The target was the TnpV protein from Lachnospiraceae.

Target sequence: MAIAISYHKGEYGMMYPNIEAEQEKLRLGKFGIMAMEYLEQNHRGRYQMLKMMGRLNEVLQPVEEEANQLLEATVKAYLKKHQPKQKDSTMEMWKIREQAQRTAEETVMAEVINKYH

Starting minibinder sequence: DDDLLDKISDMIDKVDDPEFKKEAKKFLKQLKKAMKAVKKLLKKAKKKLKKIDKNDKKKRKKFKKMIKKYKKNLKNFKKKLKKLQKAVKDES

Structure prediction before any mutation:
């Protein structure tokens, strides 16, 4: 968001501008916030500009979506490759899913978050 | 105010990143427009206050409150100009 002036009617025919900058309410999950922090640390001028313009959600939500899509695909691939030896074992299946999640998160960090700019 | 705006415009022109330059110019233009609009409102409110009967304390108090709010809005715009200047400097 760039600065947009709107007005509301006050007393005695005077207008009050609504020009106090509203802080952008972020609608980002885990990966979107990580990408935002990466942007702030590595592209400080761009981050500050987007923040002032209220465009952080606009720019970072697609990164969030990409990260989640890669996470899901990587978890699925991992689970297909790593099958439990006891097919009905809840504990073994839980451990495999936990490792799939950890491996996928590392992939997302390396390929999406830490390359964002 | 005009000197700071011109300085920031010159700094933006020196930035290499064309997308950053375009967005910074757009933001600066919108800040200039917003400040100009509030300055007009402030001037109008001061003129109306001068014409209000000095014995009408309630009406005069409300106009003084409007003037204070417009001055605060201009101060906040100056803060945004300084933040823009810093972001442009960080990008340079």
């Amino acid at each position: 968001m760039a600065i947009a002036i709107s007005y509301h009617k006050g007393e005695y025919g005077m207008m009050y501008p609504n020009i106090e900058a509203e802080q952008e309410k972020l609608r980002l999950g885990k990966f979107g916030i990580m990408a935002m922090e990466y942007l702030e640390q590595n592209h400080r001028g761009r981050y500050q500009m987007l923040k002032m313009m209220g465009r952080l959600n606009e720019v970072l939500q697609p990164v969030e979506e990409e990260a989640n899509q890669l996470l899901e695909a990587t978890v699925k691939a991992y689970l297909k490759k790593h099958q439990p030896k006891q097919k009905d074992s809840t504990m073994e299946m839980w451990k495999i899913r936990e490792q799939a999640q950890r491996t996928a998160e590392e992939t997302v960090m390396a390929e999406v978050i830490n390359k964002y700019h | 105010d005009d000197d700071l705006l011109d300085k920031i415009s010159d700094m933006i022109d020196k930035v290499d990143d064309p997308e950053f330059k375009k967005e910074a110019k757009k933001f600066l233009k919108q800040l200039k427009k917003a400040m100009k609009a509030v300055k007009k409102l402030l001037k109008k409110a001061k003129k109306k206050l001068k014409k209000i009967d000095k014995n009408d304390k309630k009406k005069r108090k409300k106009f003084k409150k409007m003037i204070k709010k417009y001055k605060k809005n201009l101060k906040n715009f100056k803060k945004k100009l300084k933040k823009l200047q810093k972001a442009v400097k960080d990008e340079s």

All structures described here, and all gains, losses and neutral effects, were computed rather than measured.

## Mutant 1: positions 73 and 83

The starting binder, the first reference, received Asn73→Phe and Lys83→Tyr. Asn73 had rested against target Ile19, and Lys83 against target Met52. With these mutations, the binder was predicted to bind less avidly, and the reference was kept. The mutant could not be placed reliably on the target, leaving no contacts to explain the loss.

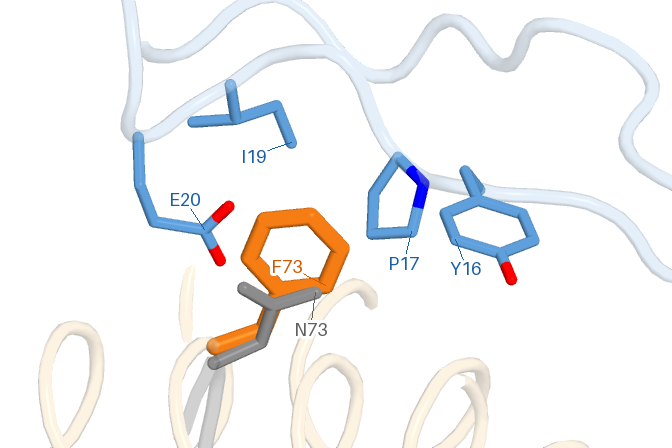
Asn73→Phe near target Tyr16, Pro17, Ile19 and Glu20, with the old side chain gray, the new one orange and target residues blue. Throughout, dashed lines are the polar contacts of just the one model drawn; the description keeps to bonds found in a majority of the models.

## Mutant 2: positions 34 and 76

Ala34→Val enlarged a residue touching target Ile5, while Asn76→Met replaced one with no steady partner. For this mutant, the modelled interface bound about as well as before, and neither mutation was retained. Val34 reached target Ile3 as well as Ile5, and Met76 met target Ile19. The extra hydrophobic contact apparently added little.

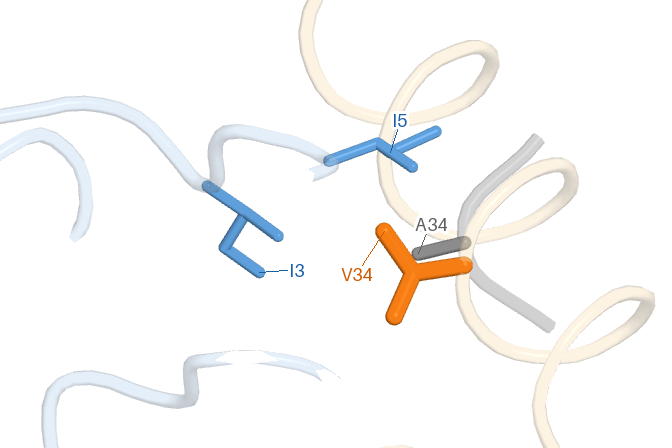
Ala34→Val beside target Ile3 and Ile5.

## Mutant 3: positions 62 and 63

Lys62→Tyr and Phe63→Tyr altered neighbors in helix 3 that both touched target Tyr12. Lys62 also formed a salt bridge with target Glu11, and Phe63 contacted target Met14. Predicted binding was essentially unchanged, so the reference stood. Tyr62 hydrogen-bonded to the backbone of target Glu11 and reached Met14, while Tyr63 kept its predecessor's partners. Binder Lys44 and Lys48 lost their contacts, perhaps cancelling any gain.

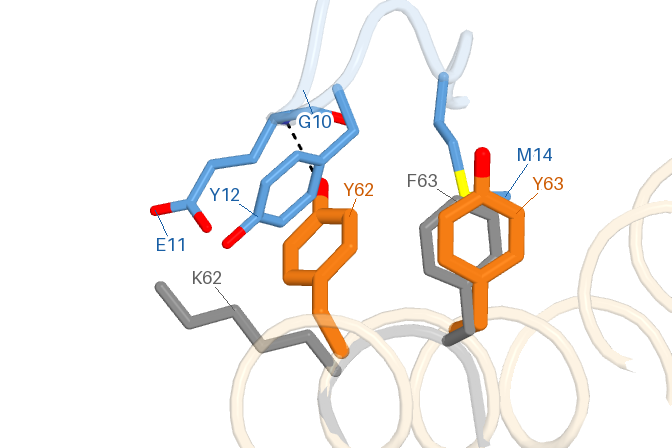
Lys62→Tyr and Phe63→Tyr with target Glu11, Tyr12 and Met14.

## Mutant 4: positions 30 and 38

Gln30→Thr shortened a side chain lying against target Ala2, and Val38→Lys put a charge where there had been no lasting contact. With both applied, computed binding was reduced, and the pair was discarded. No dependable model of the complex emerged. One possible cause was that position 38 suited a compact side chain better than a long one.

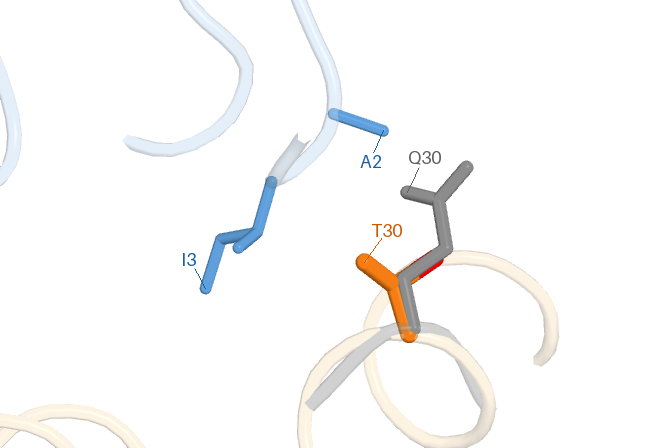
Gln30→Thr, laid onto the earlier design's pose, near target Ala2 and Ile3.

## Mutant 5: positions 41 and 66

Leu41→Tyr and Met66→Ile both faced the target's strands, where Leu41 touched Tyr7 and Pro17, and Met66 touched Met14 and Tyr16. The mutant's predicted affinity increased, and it became the reference. Tyr41 lay against target Met14 and Met15, and Ile66 against target Tyr12. Binder Ala37 took up target Tyr7, although Lys48 lost its backbone hydrogen bond to target Tyr12. Aromatic rings pair well with methionine, which may have helped, but neither mutation was tested alone.

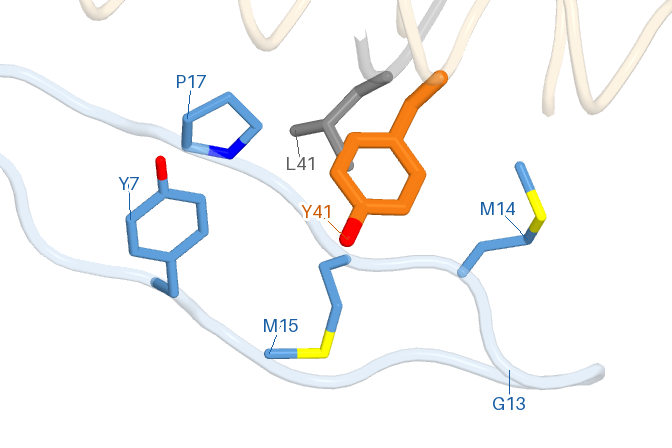
Leu41→Tyr among target Tyr7, Met14, Met15 and Pro17.

## Mutant 6: positions 26 and 84

Lys26→Leu replaced a residue with no regular target contact, and Leu84→Val trimmed one resting on target Met49 and Met52. Swapping these in was expected to give a stronger binder, and both were carried forward. Leu26 still had no steady partner, and Val84 kept both methionines. Elsewhere, binder Phe27 gained target Met49 and Met53, and binder Glu23 formed a salt bridge with target Arg46. The benefit may therefore have been indirect, through a closer fit of neighboring side chains.

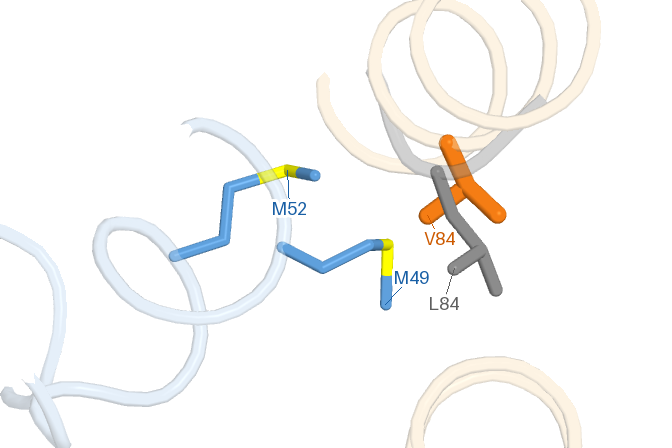
Leu84→Val against target Met49 and Met52.

## Mutant 7: positions 76, 77 and 89

Helix 3 received Asn76→Gln, Phe77→Ile and Lys89→Arg. Of the old residues, only Phe77 consistently engaged the target, at Pro17 and Ile19. With these mutations, the binder was predicted to bind more avidly, making it the new reference. Gln76 reached target Ile19 and Glu20, Ile77 kept Ile19, and Arg89 found no stable partner. Binder Asn73 also settled against target Pro17 and Ile19. Glutamine's longer reach and the removal of a bulky ring plausibly improved the fit along this target loop.

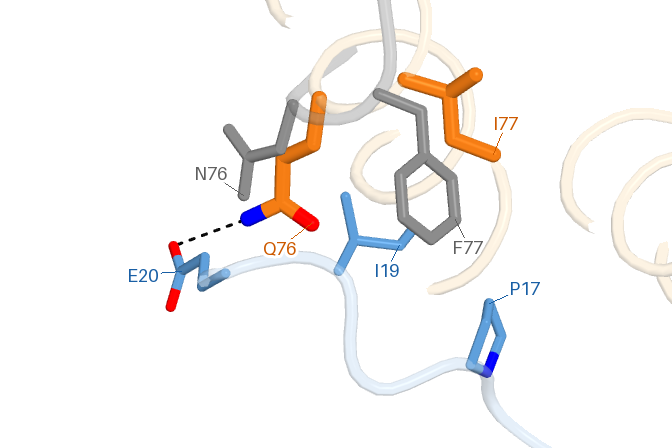
Phe77→Ile and Asn76→Gln beside target Pro17, Ile19 and Glu20.

## Mutant 8: positions 27, 70 and 80

Phe27→Tyr, Tyr70→His and Lys80→Tyr came together. Phe27 had covered target Met49, Met52 and Met53, and Lys80 target Ile19. Tyr70 had lain along target Met14 to Tyr16, hydrogen-bonding to the Met15 backbone. For this mutant, the modelled interface bound worse, and the reference was kept. Tyr27 and Tyr80 made hydrogen bonds to the target backbone at Met52 and Met1, respectively, but His70 touched only target Pro17. Losing tyrosine's hold on the strand may have outweighed the new bonds.

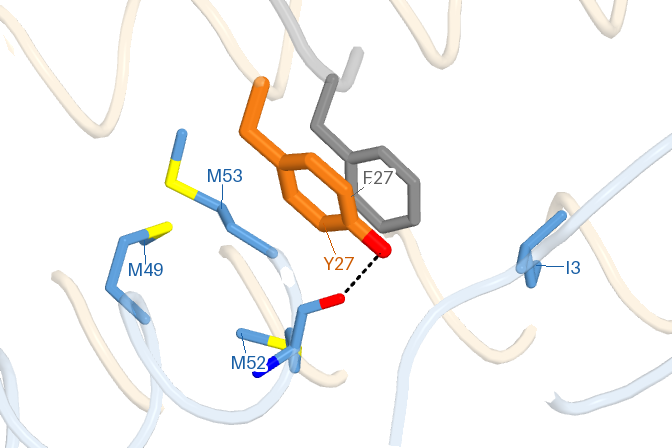
Phe27→Tyr among target Ile3, Met49, Met52 and Met53.

## Mutant 9: positions 20, 38 and 91

The mutations were Phe20→Leu, Val38→Met and Glu91→Phe. Phe20 had rested on target Gly45, Arg46 and Met49, and Val38 on target Pro17, while Glu91 hydrogen-bonded to the backbone of target Gly45 and Arg46. Predicted binding was severely impaired, and the set was dropped. Without a trustworthy bound arrangement the cause remained open, although a phenylalanine side chain could not have reproduced glutamate's hydrogen bonds.

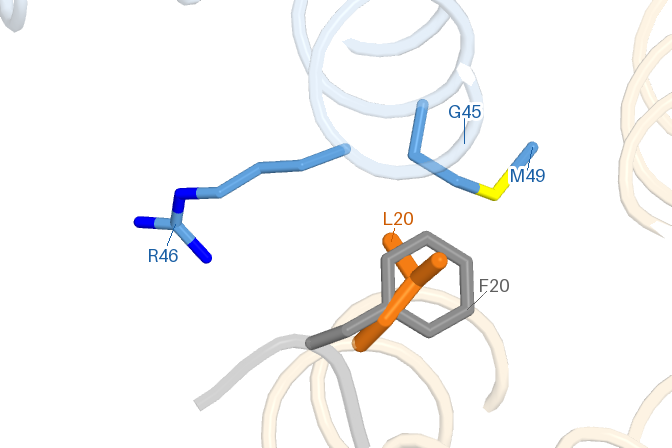
Phe20→Leu near target Gly45, Arg46 and Met49.

## Mutant 10: positions 24 and 62

Ala24→Ser altered a contact with target Met49, and Lys62→Ala one with target Tyr12. With both applied, computed binding was roughly maintained, and the reference stayed. The new residues only grazed the target, but binder Lys59 picked up target Tyr12 and binder Ile66 reached target Met14. The original contacts were presumably minor or easily replaced.

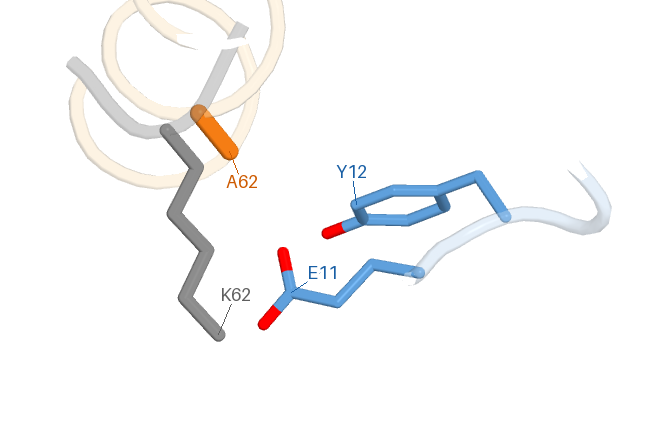
Lys62→Ala beside target Glu11 and Tyr12.

## Mutant 11: positions 27, 44 and 91

Phe27→Met, Lys44→Leu and Glu91→Met changed residues that met, respectively, the target's helical methionines, its Met14, and its backbone at Gly45 and Arg46. The mutant's predicted affinity held about level, and it was not adopted. Met27 kept target Met52 and Met53, Leu44 kept target Met14, and Met91 lay against target Gly45 and Arg46 without hydrogen bonds. New polar contacts, including a salt bridge from binder Glu19 to target Arg55, may have offset the losses.

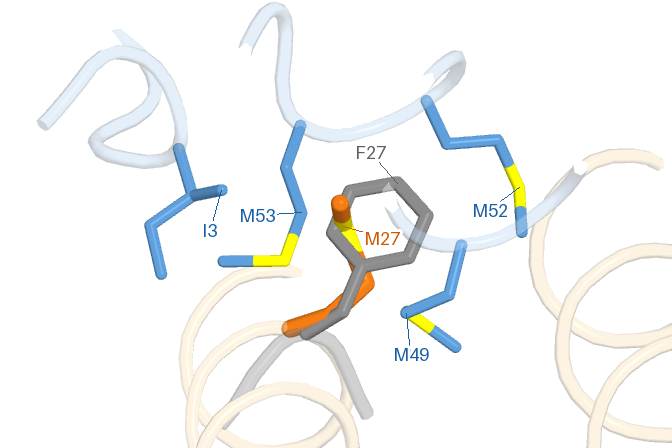
Phe27→Met with target Ile3, Met49, Met52 and Met53.

## Mutant 12: positions 30, 44 and 48

Gln30→Ile, Lys44→Val and Lys48→Val made helix 2 more hydrophobic. Gln30 had run along target Ile3 to Ile5, hydrogen-bonding to the Ile3 backbone. Lys44 touched target Met14, and Lys48 merely brushed the target. Swapping these in was expected to leave a comparable binder, and none was kept. Ile30 retained only target Ile5, and neither valine made lasting contact. Fresh packing of binder Leu26, Ile66 and Val84 against target methionines possibly compensated.

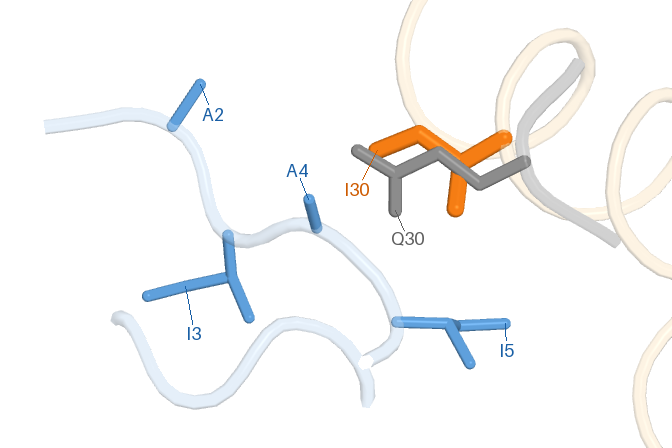
Gln30→Ile alongside target Ala2, Ile3, Ala4 and Ile5.

## Mutant 13: positions 27, 87 and 91

Phe27→Ala removed the ring from target Met49, Met52 and Met53. Ala87→Ile and Glu91→Asn changed residues over target Gly45, where Glu91 bonded to the backbone. With these mutations, the binder was predicted to bind more avidly, and it became the reference. Ala27 still touched target Met49 and Met53, while Ile87 spanned target Gly45, Gln48 and Met49. Asn91 hydrogen-bonded to target Gln48 and the Gly45 backbone. Fuller coverage of this target helix probably contributed, although the individual effects could not be separated.

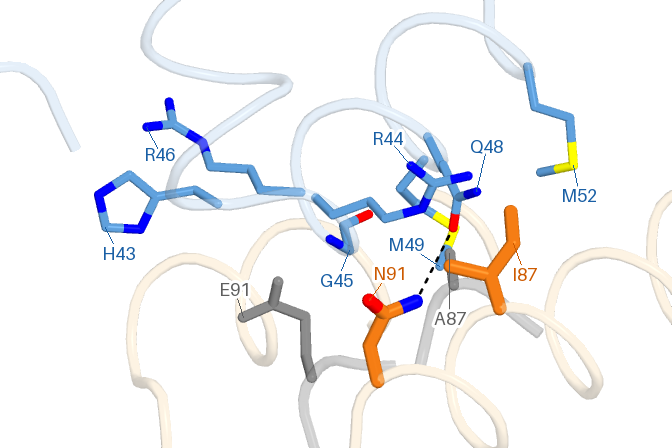
Glu91→Asn and Ala87→Ile facing target Gly45, Arg46, Gln48 and Met49.

## Mutant 14: positions 73 and 83

Asn73→Leu replaced a residue on target Pro17 and Ile19, and Lys83→Gln one on target Met52. For this mutant, the modelled interface bound much as before, so the reference stood. Leu73 contacted target Tyr16 and Ile19, and Gln83 stayed on target Met52. The methionine contact apparently did not depend on lysine's charge.

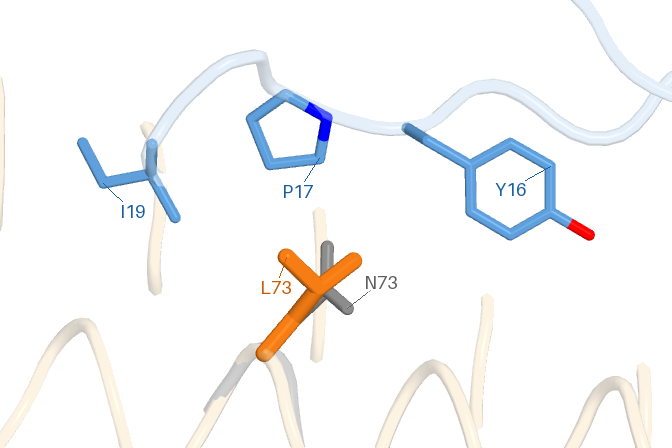
Asn73→Leu beside target Tyr16, Pro17 and Ile19.

## Mutant 15: positions 24, 66 and 70

Ala24→Phe and Ile66→Tyr enlarged residues that only skimmed the target, while Tyr70→Val shortened the one bonded to the backbone of target Met15. Predicted binding was greatly impaired, and the mutations were discarded. Phe24 reached target Met49, and Val70 touched only target Pro17. Tyr66 took over the strand contacts, including the hydrogen bond, but binder Gln30 lost its bond to target Ile3. Gripping the strand from a different helical turn may have disturbed the fit elsewhere.

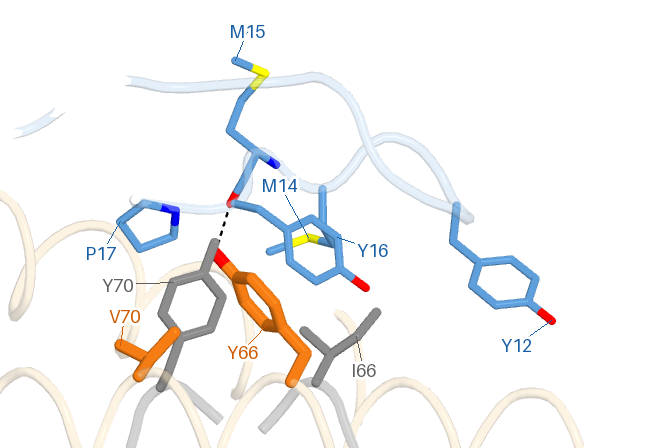
Ile66→Tyr and Tyr70→Val along target Tyr12 and Met14 to Pro17.

## Mutant 16: positions 20, 73 and 91

Phe20→Tyr, Asn73→Tyr and Asn91→Gly were combined. Phe20 had covered target Gly45, Arg46 and Met49, Asn73 had touched target Pro17 and Ile19, and Asn91 had bonded to target Gly45 and Gln48. With these applied, computed binding was reduced, and the reference remained. Tyr20 lost target Met49, and Gly91 disengaged. Tyr73 added target Tyr16, but binder Lys72 and Gln76 released target Glu20. The loss of polar contacts in both regions was a plausible cause.

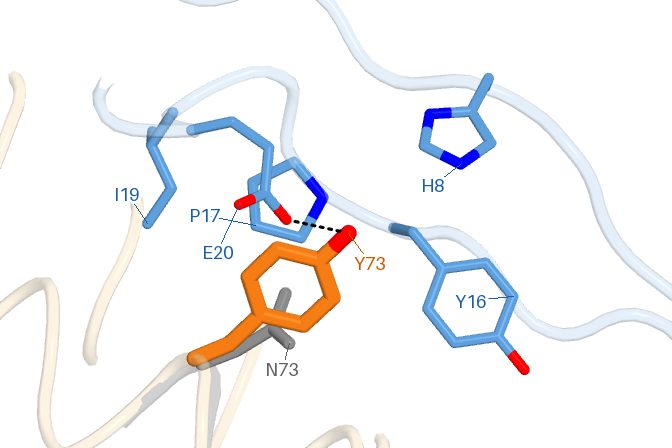
Asn73→Tyr among target His8, Tyr16, Pro17, Ile19 and Glu20.

## Mutant 17: positions 19, 31 and 66

The binder next received Glu19→Lys, Leu31→Gly and Ile66→Val. Leu31 had rested on target Met53, whereas Glu19 and Ile66 made only glancing contact. The mutant's predicted affinity was about the same, and it was not taken forward. The binder shifted, with Lys19 engaging target Arg46, Tyr116 and His117, Val66 meeting target Met14 and Tyr16, and Gly31 scarcely reaching target Ile3. Contacts lost near the target's N-terminus may have balanced these gains.

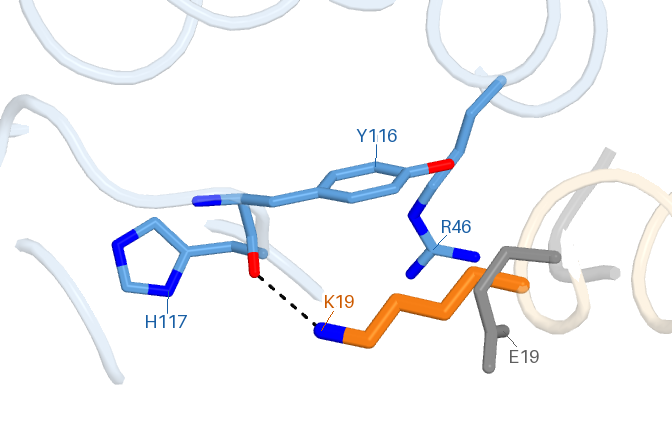
Glu19→Lys near target Arg46, Tyr116 and His117.

## Mutant 18: positions 17, 23 and 91

Asp17→Tyr and Asn91→Tyr accompanied the charge reversal Glu23→Arg. Asp17 had grazed target His43, and Asn91 had bonded to target Gly45 and Gln48. Glu23 had lain against target Arg46, Met49 and Leu50, forming a salt bridge with Arg55. Swapping these in was expected to leave a far weaker binder, and they were rejected. No reliable complex was obtained, so repulsion between Arg23 and the target's arginines remained a conjecture.

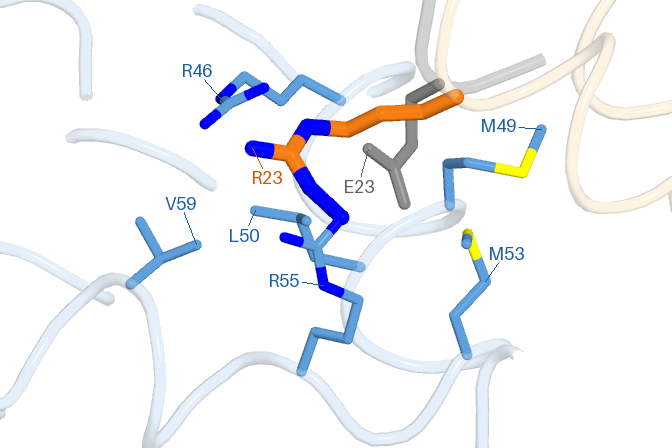
Glu23→Arg among target Arg46, Met49, Leu50, Met53 and Arg55.

## The resulting design

Mutant 13 was the best design overall, with predicted binding far better than that of the starting binder. It carried Lys26→Leu, Phe27→Ala, Leu41→Tyr, Met66→Ile, Asn76→Gln, Phe77→Ile, Leu84→Val, Ala87→Ile, Lys89→Arg and Glu91→Asn.

Final sequence: DDDLLDKISDMIDKVDDPEFKKEAKLALKQLKKAMKAVKKYLKKAKKKLKKIDKNDKKKRKKFKKIIKKYKKNLKQIKKKLKKVQKIVRDNS

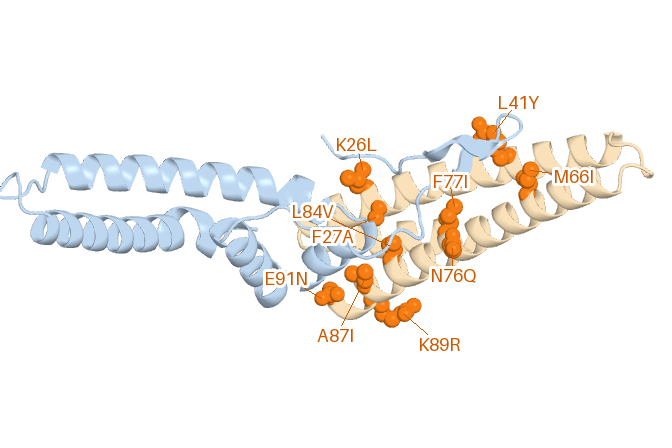
The final complex, with the target pale blue, the binder pale orange and side chains that differ from the start as orange spheres.

## What the predictions favored

Because mutations always came in groups, preferences at single positions were inferences. Against the target's methionine-rich helix, the predictions favored Phe20 and aliphatic side chains such as Ala27, Val84 and Ile87. Polar residues bordered this patch: acidic Glu23 paired with target Arg55, and Asn91 hydrogen-bonded to target Gly45 and Gln48.

Along the target's strand from Met14 to Pro17, they favored tyrosines at binder positions 41 and 70, the latter bonding to the backbone, with a compact valine at 38. At the adjoining loop, Asn73, Gln76 and Ile77 gathered around target Ile19, while Lys72 and Gln76 held target Glu20. Binder positions 44, 48 and 62 tolerated substitution.

The changes to avoid, each seen only in mutants predicted to bind more weakly, were replacing Phe20, Val38 or Tyr70, reversing the charge at 23, and placing an aromatic ring at 73 or 91. Added hydrophobic contact was often not enough, and the predictions favored packing that left the main polar contacts in place.